Biochemist: What are the two sequences?

Structural biologist: The target is flavodoxin from Corynebacterium: MKALILHESYFGNTKTVAESIAAGISDRGVTTLVTPIADAPDELPEDLDILILGAPTHDRKLPSAASRDKAVAAGGAPTSRGVADWLDQAELPEHLYIAVFDTSTGKNWLSGSAAKRMAKLLGQRKPPLKPILKTFLVSGNEGPLADGELDAARTWGRLLAADARQKHLQNQ

The starting binder is a nanobody, numbered sequentially along its chain: EVQLVESGGGQVETGGSLRLSCQASGSISSFYLVAWFRQRPGKEREFVATIIIEDGSTTYGSSVKGRFTISRDNAKSTVYLQMNSLKPEDTAVYYCYASRSGRQSWGQGTQVTVSS

The predicted pose of the binder on its target:
Amino acid sequence: MKALILHESYFGNTKTVAESIAAGISDRGVTTLVTPIADAPDELPEDLDILILGAPTHDRKLPSAASRDKAVAAGGAPTSRGVADWLDQAELPEHLYIAVFDTSTGKNWLSGSAAKRMAKLLGQRKPPLKPILKTFLVSGNEGPLADGELDAARTWGRLLAADARQKHLQNQ
Amino acid sequence: EVQLVESGGGQVETGGSLRLSCQASGSISSFYLVAWFRQRPGKEREFVATIIIEDGSTTYGSSVKGRFTISRDNAKSTVYLQMNSLKPEDTAVYYCYASRSGRQSWGQGTQVTVSS
């Protein structure tokens, strides 16, 4: 099985969570690649089994052009595109096991998140895709990650790999 | 479509000073921000300084705070980076970056080399 994790990250927190998820997937013997969203291919390999998307929550949703500018103003690394831009262009194989995650301060989780927005965009596709969602907590917009979140990310990666393998076997 | 041209790089001894310039092909008054990034040998590009064009507020990377100053001259369509008390670890290619409404522009970079 093969996994790809695409992340949008301005201060490194979402990238670090993506890397810990990848470690968990690799714990289950699954080949895993972690790539910034700016470098993501528009066409995914047909032998890809697991796709994971990660982005920080900005203003209860995915980053926008304005919120990206604010991140750079605060010293964040700029990106040439976001997850929303990539999803608009990407062709997704029908067989994919899909999960999404966000990094958030927790203050906005009840009213919206980048993960919920990604799930909505995936659900609007033809055919619709329904991802598994998770939120990881940061102490502030620039981090750090809350205590225990990296361990939780690695555990989630192991669970995703096991669940994907089980569903793959059920379809055989 | 705004072009950014950096200048003012060069070689300087530890403790020396340099001033980098970033000249825009059009007015900078329409930008949201201008920033400097640098790429040290074998490292990823890292944040140095930013200035918000509307109000002139500034932010600095922790490794340069107190030594570097970003400023602007709207009449000349230019942003400056004054670099004082230079150290060998400041050796890098320095890039000018500008943003307006999510449209991003990068300069080609200017080399700064700080010798022991």

Biochemist: Where does it sit?

Structural biologist: Against a helical stretch of the target bearing Asp69, Val72 and Ala73, and the following loop with Gly75, Pro78 and Thr79. The nanobody's CDRs mainly meet the helix, its framework aromatics cover the loop, and its Glu44 forms a salt bridge with target Lys15. All structures here are models, so every effect on binding is a prediction rather than a measurement.

Biochemist: What does alanine in place of Leu33, in CDR1, do?

Structural biologist: The calculation strongly disfavors it. Leucine rests against target Val72 and Ala73, whereas the variant has no reliable docking position. A methyl group is probably too short to cover that nonpolar patch.

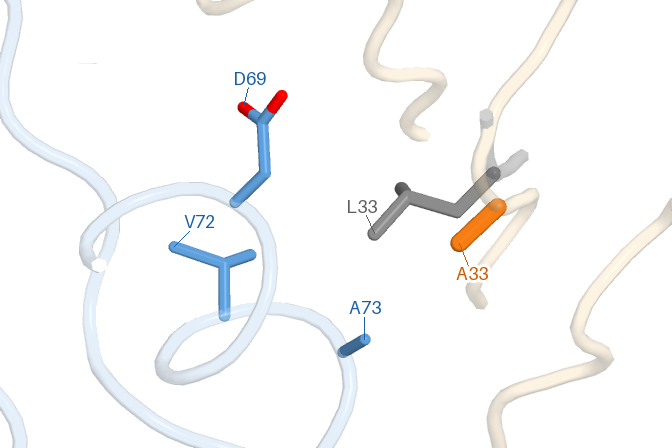
Alanine in place of binder Leu33 near target Asp69, Val72 and Ala73, with the old side chain gray, the new one orange and target residues blue. The close-ups each come from a single predicted structure, whose polar contacts are dashed; the text goes by what most predictions agree on, which may be fewer bonds.

Biochemist: And aspartate in place of Ser99, in CDR3?

Structural biologist: That is also strongly disfavored. Serine hydrogen-bonds to target Asp69, and with aspartate the complex cannot be modeled with confidence. Putting a negative charge beside another likely turns attraction into repulsion.

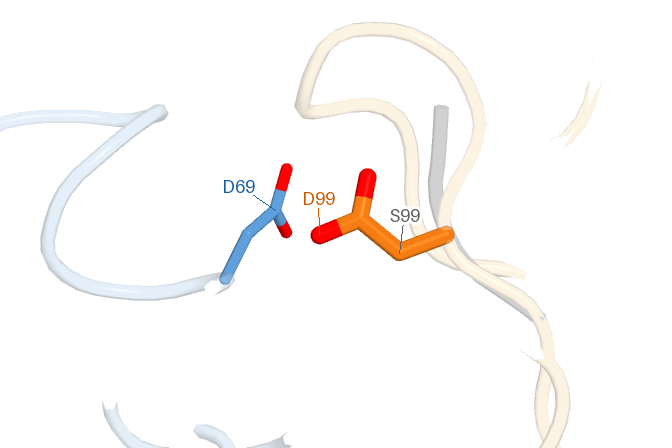
Aspartate in place of Ser99, overlaid on the earlier pose, by target Asp69.

Biochemist: What about methionine in place of Ile52, in CDR2?

Structural biologist: The calculation disfavors it. Isoleucine only grazes target Ala73 and methionine makes fuller contact, so the contacts don't explain the loss. The starting design remains the parent sequence.

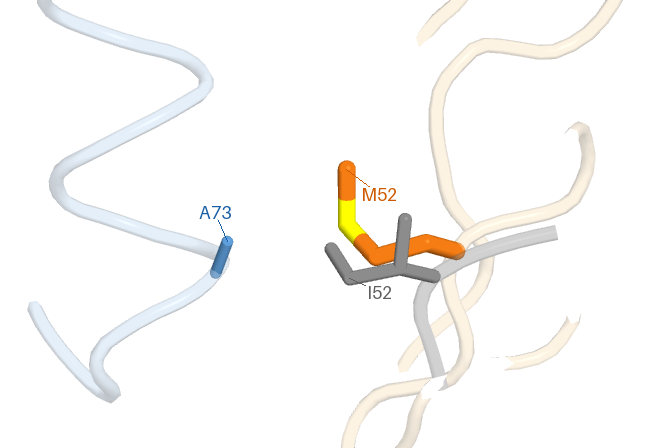
Methionine in place of Ile52, by target Ala73.

Biochemist: Suppose a step combines valine in place of Tyr32, tyrosine in place of Leu33 and, in CDR3, tyrosine in place of Gln104?

Structural biologist: Together they are heavily disfavored. In the parent sequence, Tyr32 lies against target Asp69, Leu33 covers Val72 and Ala73, and Gln104 hydrogen-bonds to the backbone of Thr79. The variant's placement is too uncertain to say what survives, and no single substitution can be blamed.

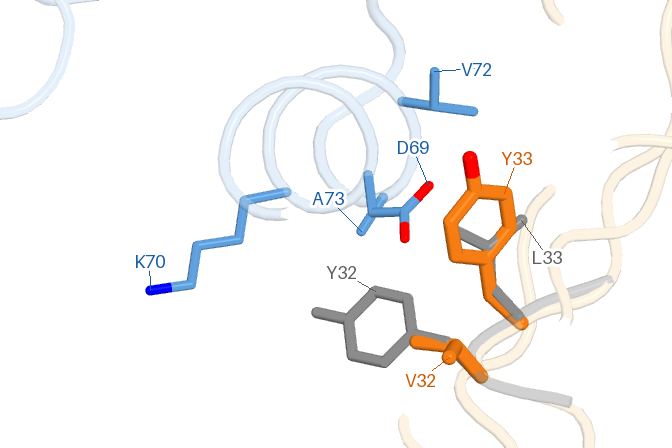
Valine in place of Tyr32 and tyrosine in place of Leu33, overlaid on the earlier pose, near target Asp69, Lys70, Val72 and Ala73.

Biochemist: How does phenylalanine in place of Leu33 fare?

Structural biologist: It is favored by the calculation and enters the parent sequence. The ring keeps leucine's contacts with target Val72 and Ala73 and extends to Asp69, plausibly covering the helix more fully. Binder Tyr32 now reaches target Lys70, and the backbone of binder Ser101 bonds to Asp69. The hydrogen bond to Ala73's backbone passes from binder Thr59 to Thr50.

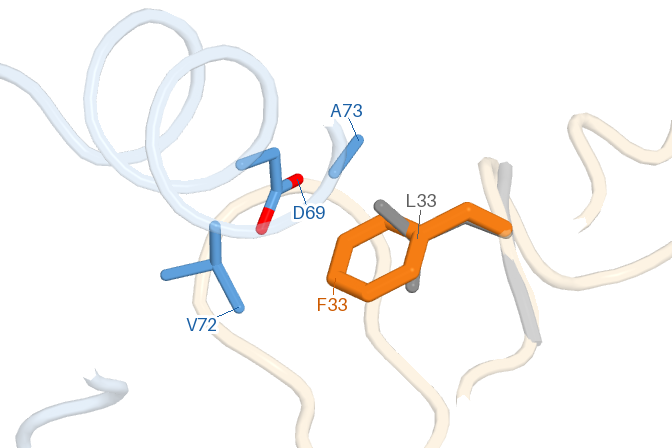
Phenylalanine in place of Leu33, by target Asp69, Val72 and Ala73.

Biochemist: And threonine in place of Ser99?

Structural biologist: The calculation comes out strongly against it. Threonine retains the hydrogen bond to target Asp69 and also presses against that residue, so no lost contact explains this. Perhaps the added methyl crowds a tight spot.

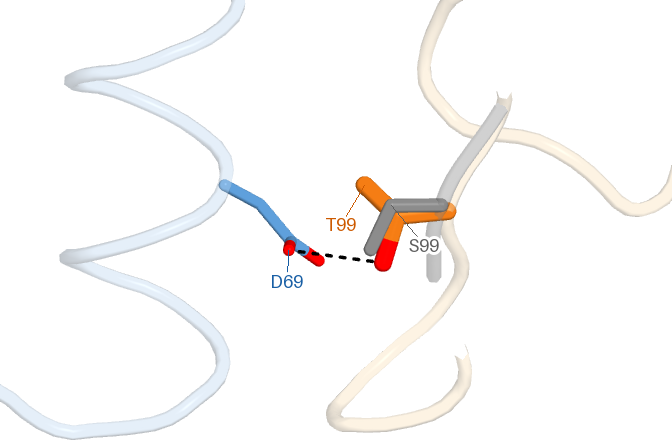
Threonine in place of Ser99, by target Asp69.

Biochemist: What happens with serine in place of Asp55, in CDR2?

Structural biologist: The calculation is indifferent, and the parent sequence stays. Neither side chain has a lasting contact with the target, which may be why the charge matters little. Binder Phe37 loses a contact with target Val72 at no apparent cost.

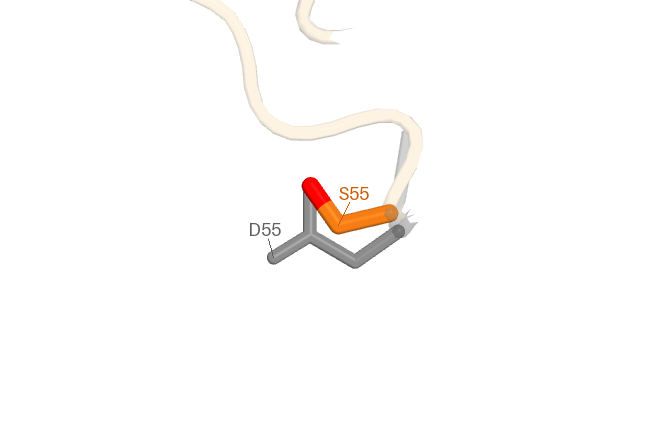
Serine in place of Asp55, with no target residue close enough to show.

Biochemist: And tryptophan in place of Tyr32, in CDR1?

Structural biologist: It is neither favored nor disfavored, so tyrosine stays. Both rings lie against target Asp69 and Lys70. Tryptophan also reaches Ala73, but the extra coverage brings no predicted benefit.

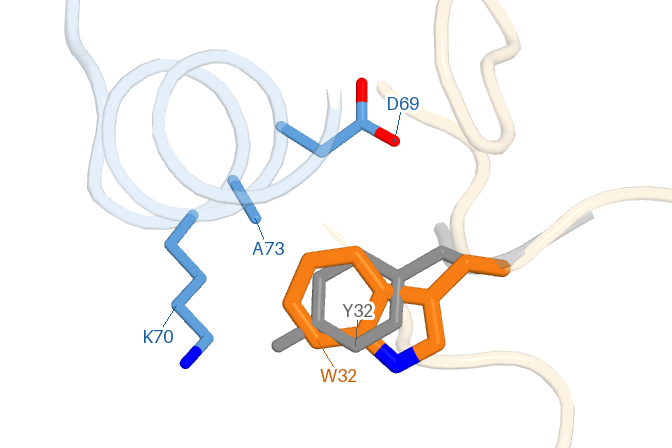
Tryptophan in place of Tyr32, by target Asp69, Lys70 and Ala73.

Biochemist: What about serine in place of Thr50, in CDR2?

Structural biologist: The calculation favors it, and it is carried forward. Like threonine, serine touches target Ala73 and hydrogen-bonds to its backbone. Binder Thr59 gains contact with target Ala74, while binder Tyr97 slips off Val72. Shedding a methyl while keeping the hydroxyl may let this face settle more comfortably.

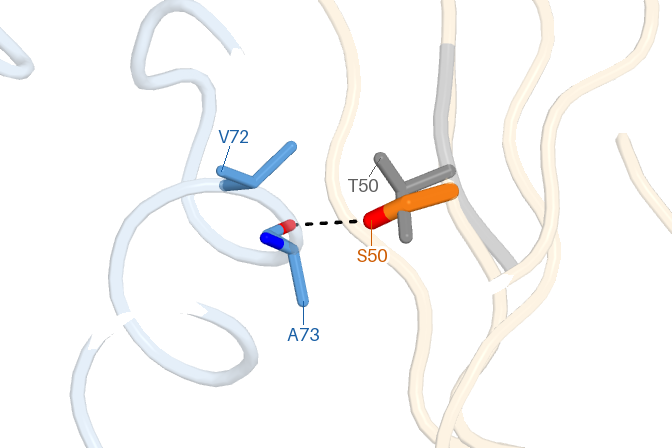
Serine in place of Thr50, near target Val72 and Ala73.

Biochemist: On that parent sequence, what does alanine in place of Phe33 do?

Structural biologist: It is disfavored. The ring spans target Asp69, Val72 and Ala73, whereas alanine just brushes Ala73. Binder Tyr97 regains Val72, but that apparently cannot replace the missing nonpolar bulk.

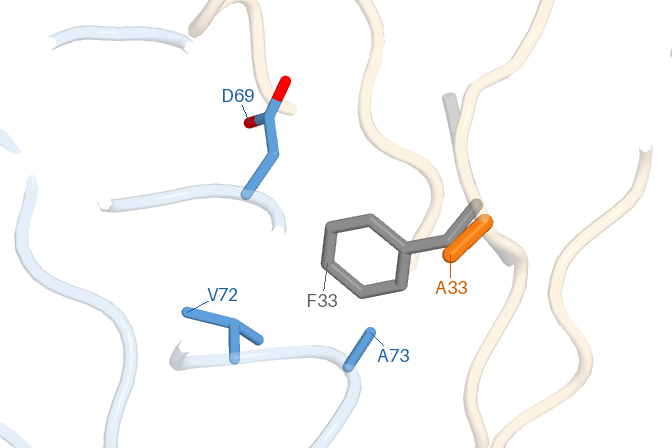
Alanine in place of Phe33, near target Asp69, Val72 and Ala73.

Biochemist: And alanine in place of Gly102, in CDR3?

Structural biologist: The prediction is essentially unchanged, and glycine stays. Either residue only skims target Ala65, so the methyl seems to fit without adding much.

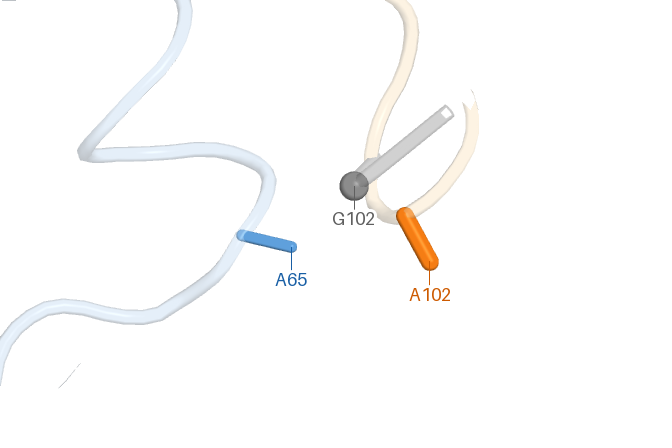
Alanine in place of Gly102, near target Ala65.

Biochemist: What of lysine in place of Tyr32, together with lysine in place of Arg100 and leucine in place of Ser101 in CDR3?

Structural biologist: This step comes out about even and is not kept. Lys32 trades tyrosine's contacts with target Asp69 and Lys70 for a light touch on Asp69, and position 100 still only grazes Asp69. Leu101 preserves the backbone hydrogen bond to Asp69 and adds contact with target Ala65 and Ala66. Gains and losses may cancel, but they can't be separated.

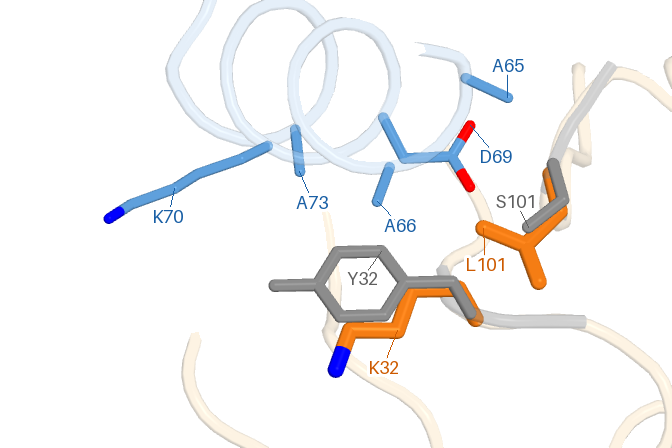
Leucine in place of Ser101 and lysine in place of Tyr32, near target Ala65, Ala66, Asp69, Lys70 and Ala73.

Biochemist: How about glycine in place of Tyr97, in CDR3?

Structural biologist: That is disfavored by the calculation. Tyrosine lies against target Pro78, a good partner for an aromatic ring, and glycine has nothing to reach it with. Binder Gln104 switches its hydrogen bond from target Thr79 to Asp69, binder Ser101 loses its bond to Asp69, and binder Thr59 leaves Ala74. Although the variant shows the Glu44 salt bridge to target Lys15, the ring seems needed to brace the interface.

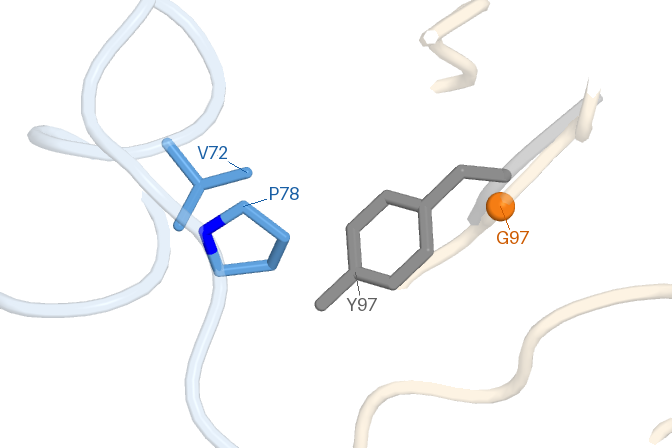
Glycine in place of Tyr97, near target Val72 and Pro78.

Biochemist: And asparagine in place of Phe33?

Structural biologist: The calculation weighs heavily against it. Asparagine keeps target Ala73 but loses Asp69 and Val72, and its polar amide probably suits this patch poorly. New contacts from binder Ile52 and Thr59 to Ala73, and from Tyr97 to Val72, don't compensate.

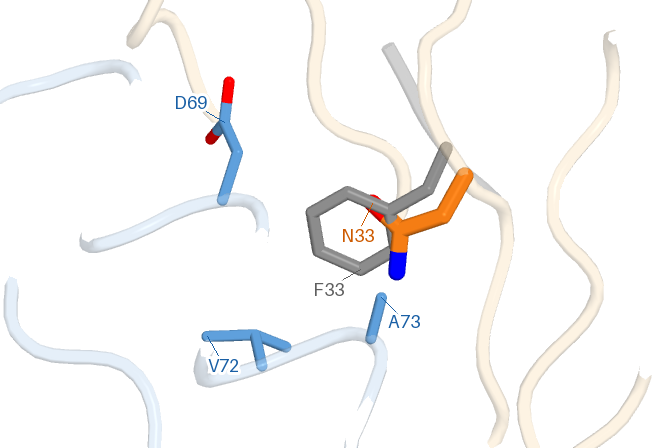
Asparagine in place of Phe33, near target Asp69, Val72 and Ala73.

Biochemist: What does tyrosine in place of Arg100 do?

Structural biologist: It is disfavored. Arginine only brushes target Asp69, and tyrosine makes no consistent contact. Binder Tyr97 regains Val72, but the hydrogen bonds from binder Ser101 to Asp69 and from Gln104 to Thr79 disappear. Position 100 may help shape CDR3, or its positive charge may complement Asp69.

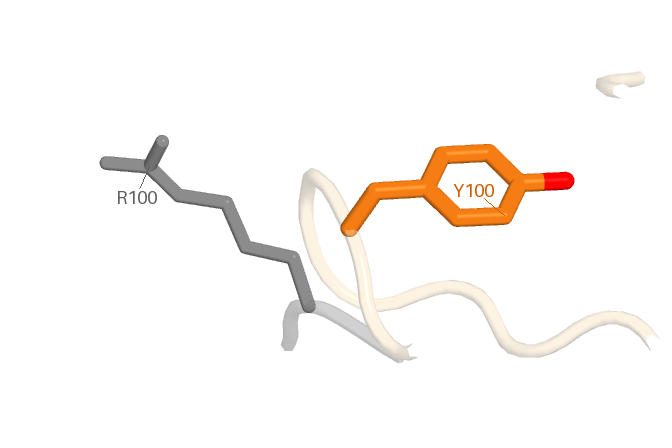
Tyrosine in place of Arg100, with the earlier binder overlaid on the new pose and no target residue close enough to show.

Biochemist: Suppose we take leucine in place of Phe33, asparagine in place of Ser101 and alanine in place of Gly102?

Structural biologist: The calculation favors the combination, which becomes the parent sequence. Leucine now reaches target Asp69, Val72 and Ala73, as phenylalanine does. Asn101 keeps the backbone hydrogen bond to Asp69, while Ala102 adds its own and nestles against target Ala65. Binder Ile52 meets Ala73, Thr59 bonds to that residue's backbone, and Tyr97 recovers Val72. Ala102 alone is neutral and leucine trails phenylalanine in the starting context, so the substitutions may cooperate; none can take sole credit.

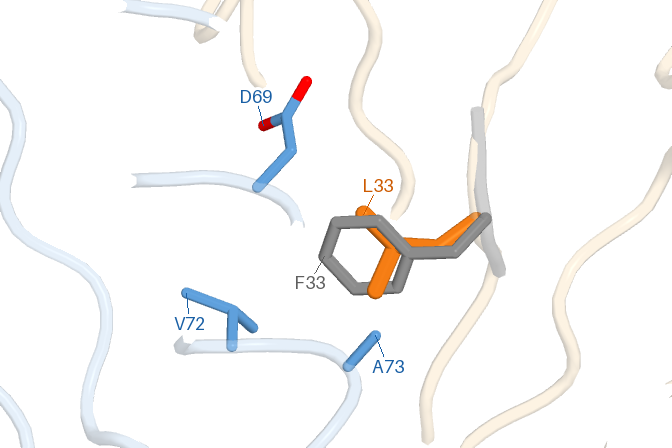
Leucine in place of Phe33, by target Asp69, Val72 and Ala73.

Biochemist: And tyrosine in place of Ser50?

Structural biologist: It is strongly disfavored. Serine fits against target Ala73 and bonds to its backbone, whereas the tyrosine variant finds no dependable binding arrangement. The ring is probably too large for a space where even threonine does less well than serine.

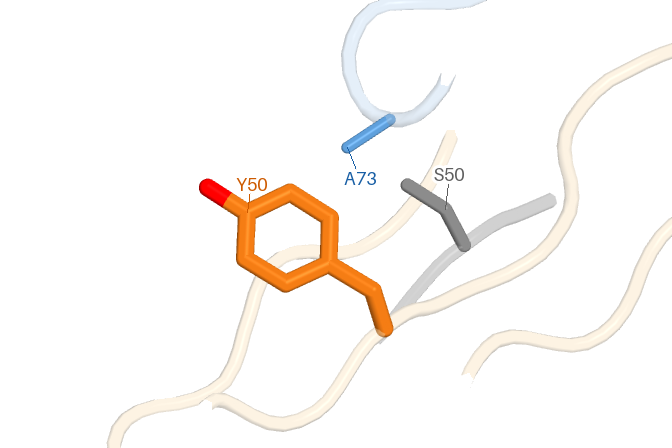
Tyrosine in place of Ser50, by target Ala73.

Biochemist: Which design comes out best overall?

Structural biologist: The one with serine in place of Thr50, asparagine in place of Ser101 and alanine in place of Gly102, with position 33 back at leucine. The calculation strongly favors it over the start, and its interface is modeled with confidence.

Its sequence is: EVQLVESGGGQVETGGSLRLSCQASGSISSFYLVAWFRQRPGKEREFVASIIIEDGSTTYGSSVKGRFTISRDNAKSTVYLQMNSLKPEDTAVYYCYASRNARQSWGQGTQVTVSS

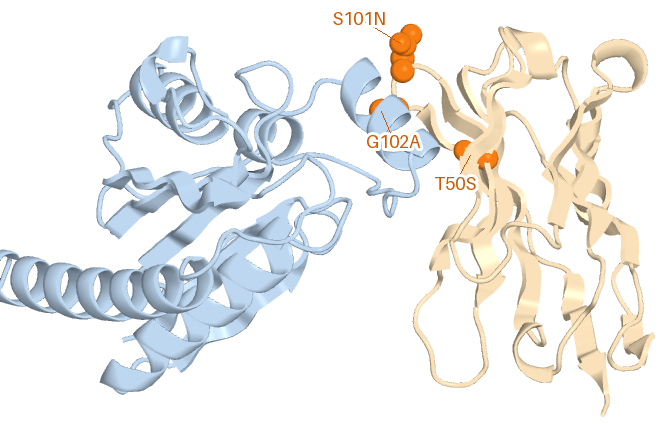
The whole final complex, with the target pale blue, the binder pale orange and side chains that differ from the start as orange spheres.

Biochemist: So what does this target want from a binder?

Structural biologist: The predictions favor a sizable nonpolar side chain at binder position 33, leucine or phenylalanine depending on its neighbors, over target Val72 and Ala73. They favor small hydroxyl-bearing residues on either side: Ser50 bonding to the backbone of target Ala73, and Ser99 to Asp69, which also accepts backbone hydrogen bonds from binder positions 101 and 102. Binder Tyr97 supplies a ring against target Pro78, alongside the framework's Phe37 and Trp106, which are never varied here. Positions 32 and 55 look more tolerant.

The substitutions to avoid, by these predictions, are alanine or asparagine at 33, a bulky ring at 50, aspartate or threonine at 99, glycine at 97, methionine at 52 and tyrosine at 100. Added contact alone does not ensure better predicted binding; the side chain's size and polarity must suit the spot.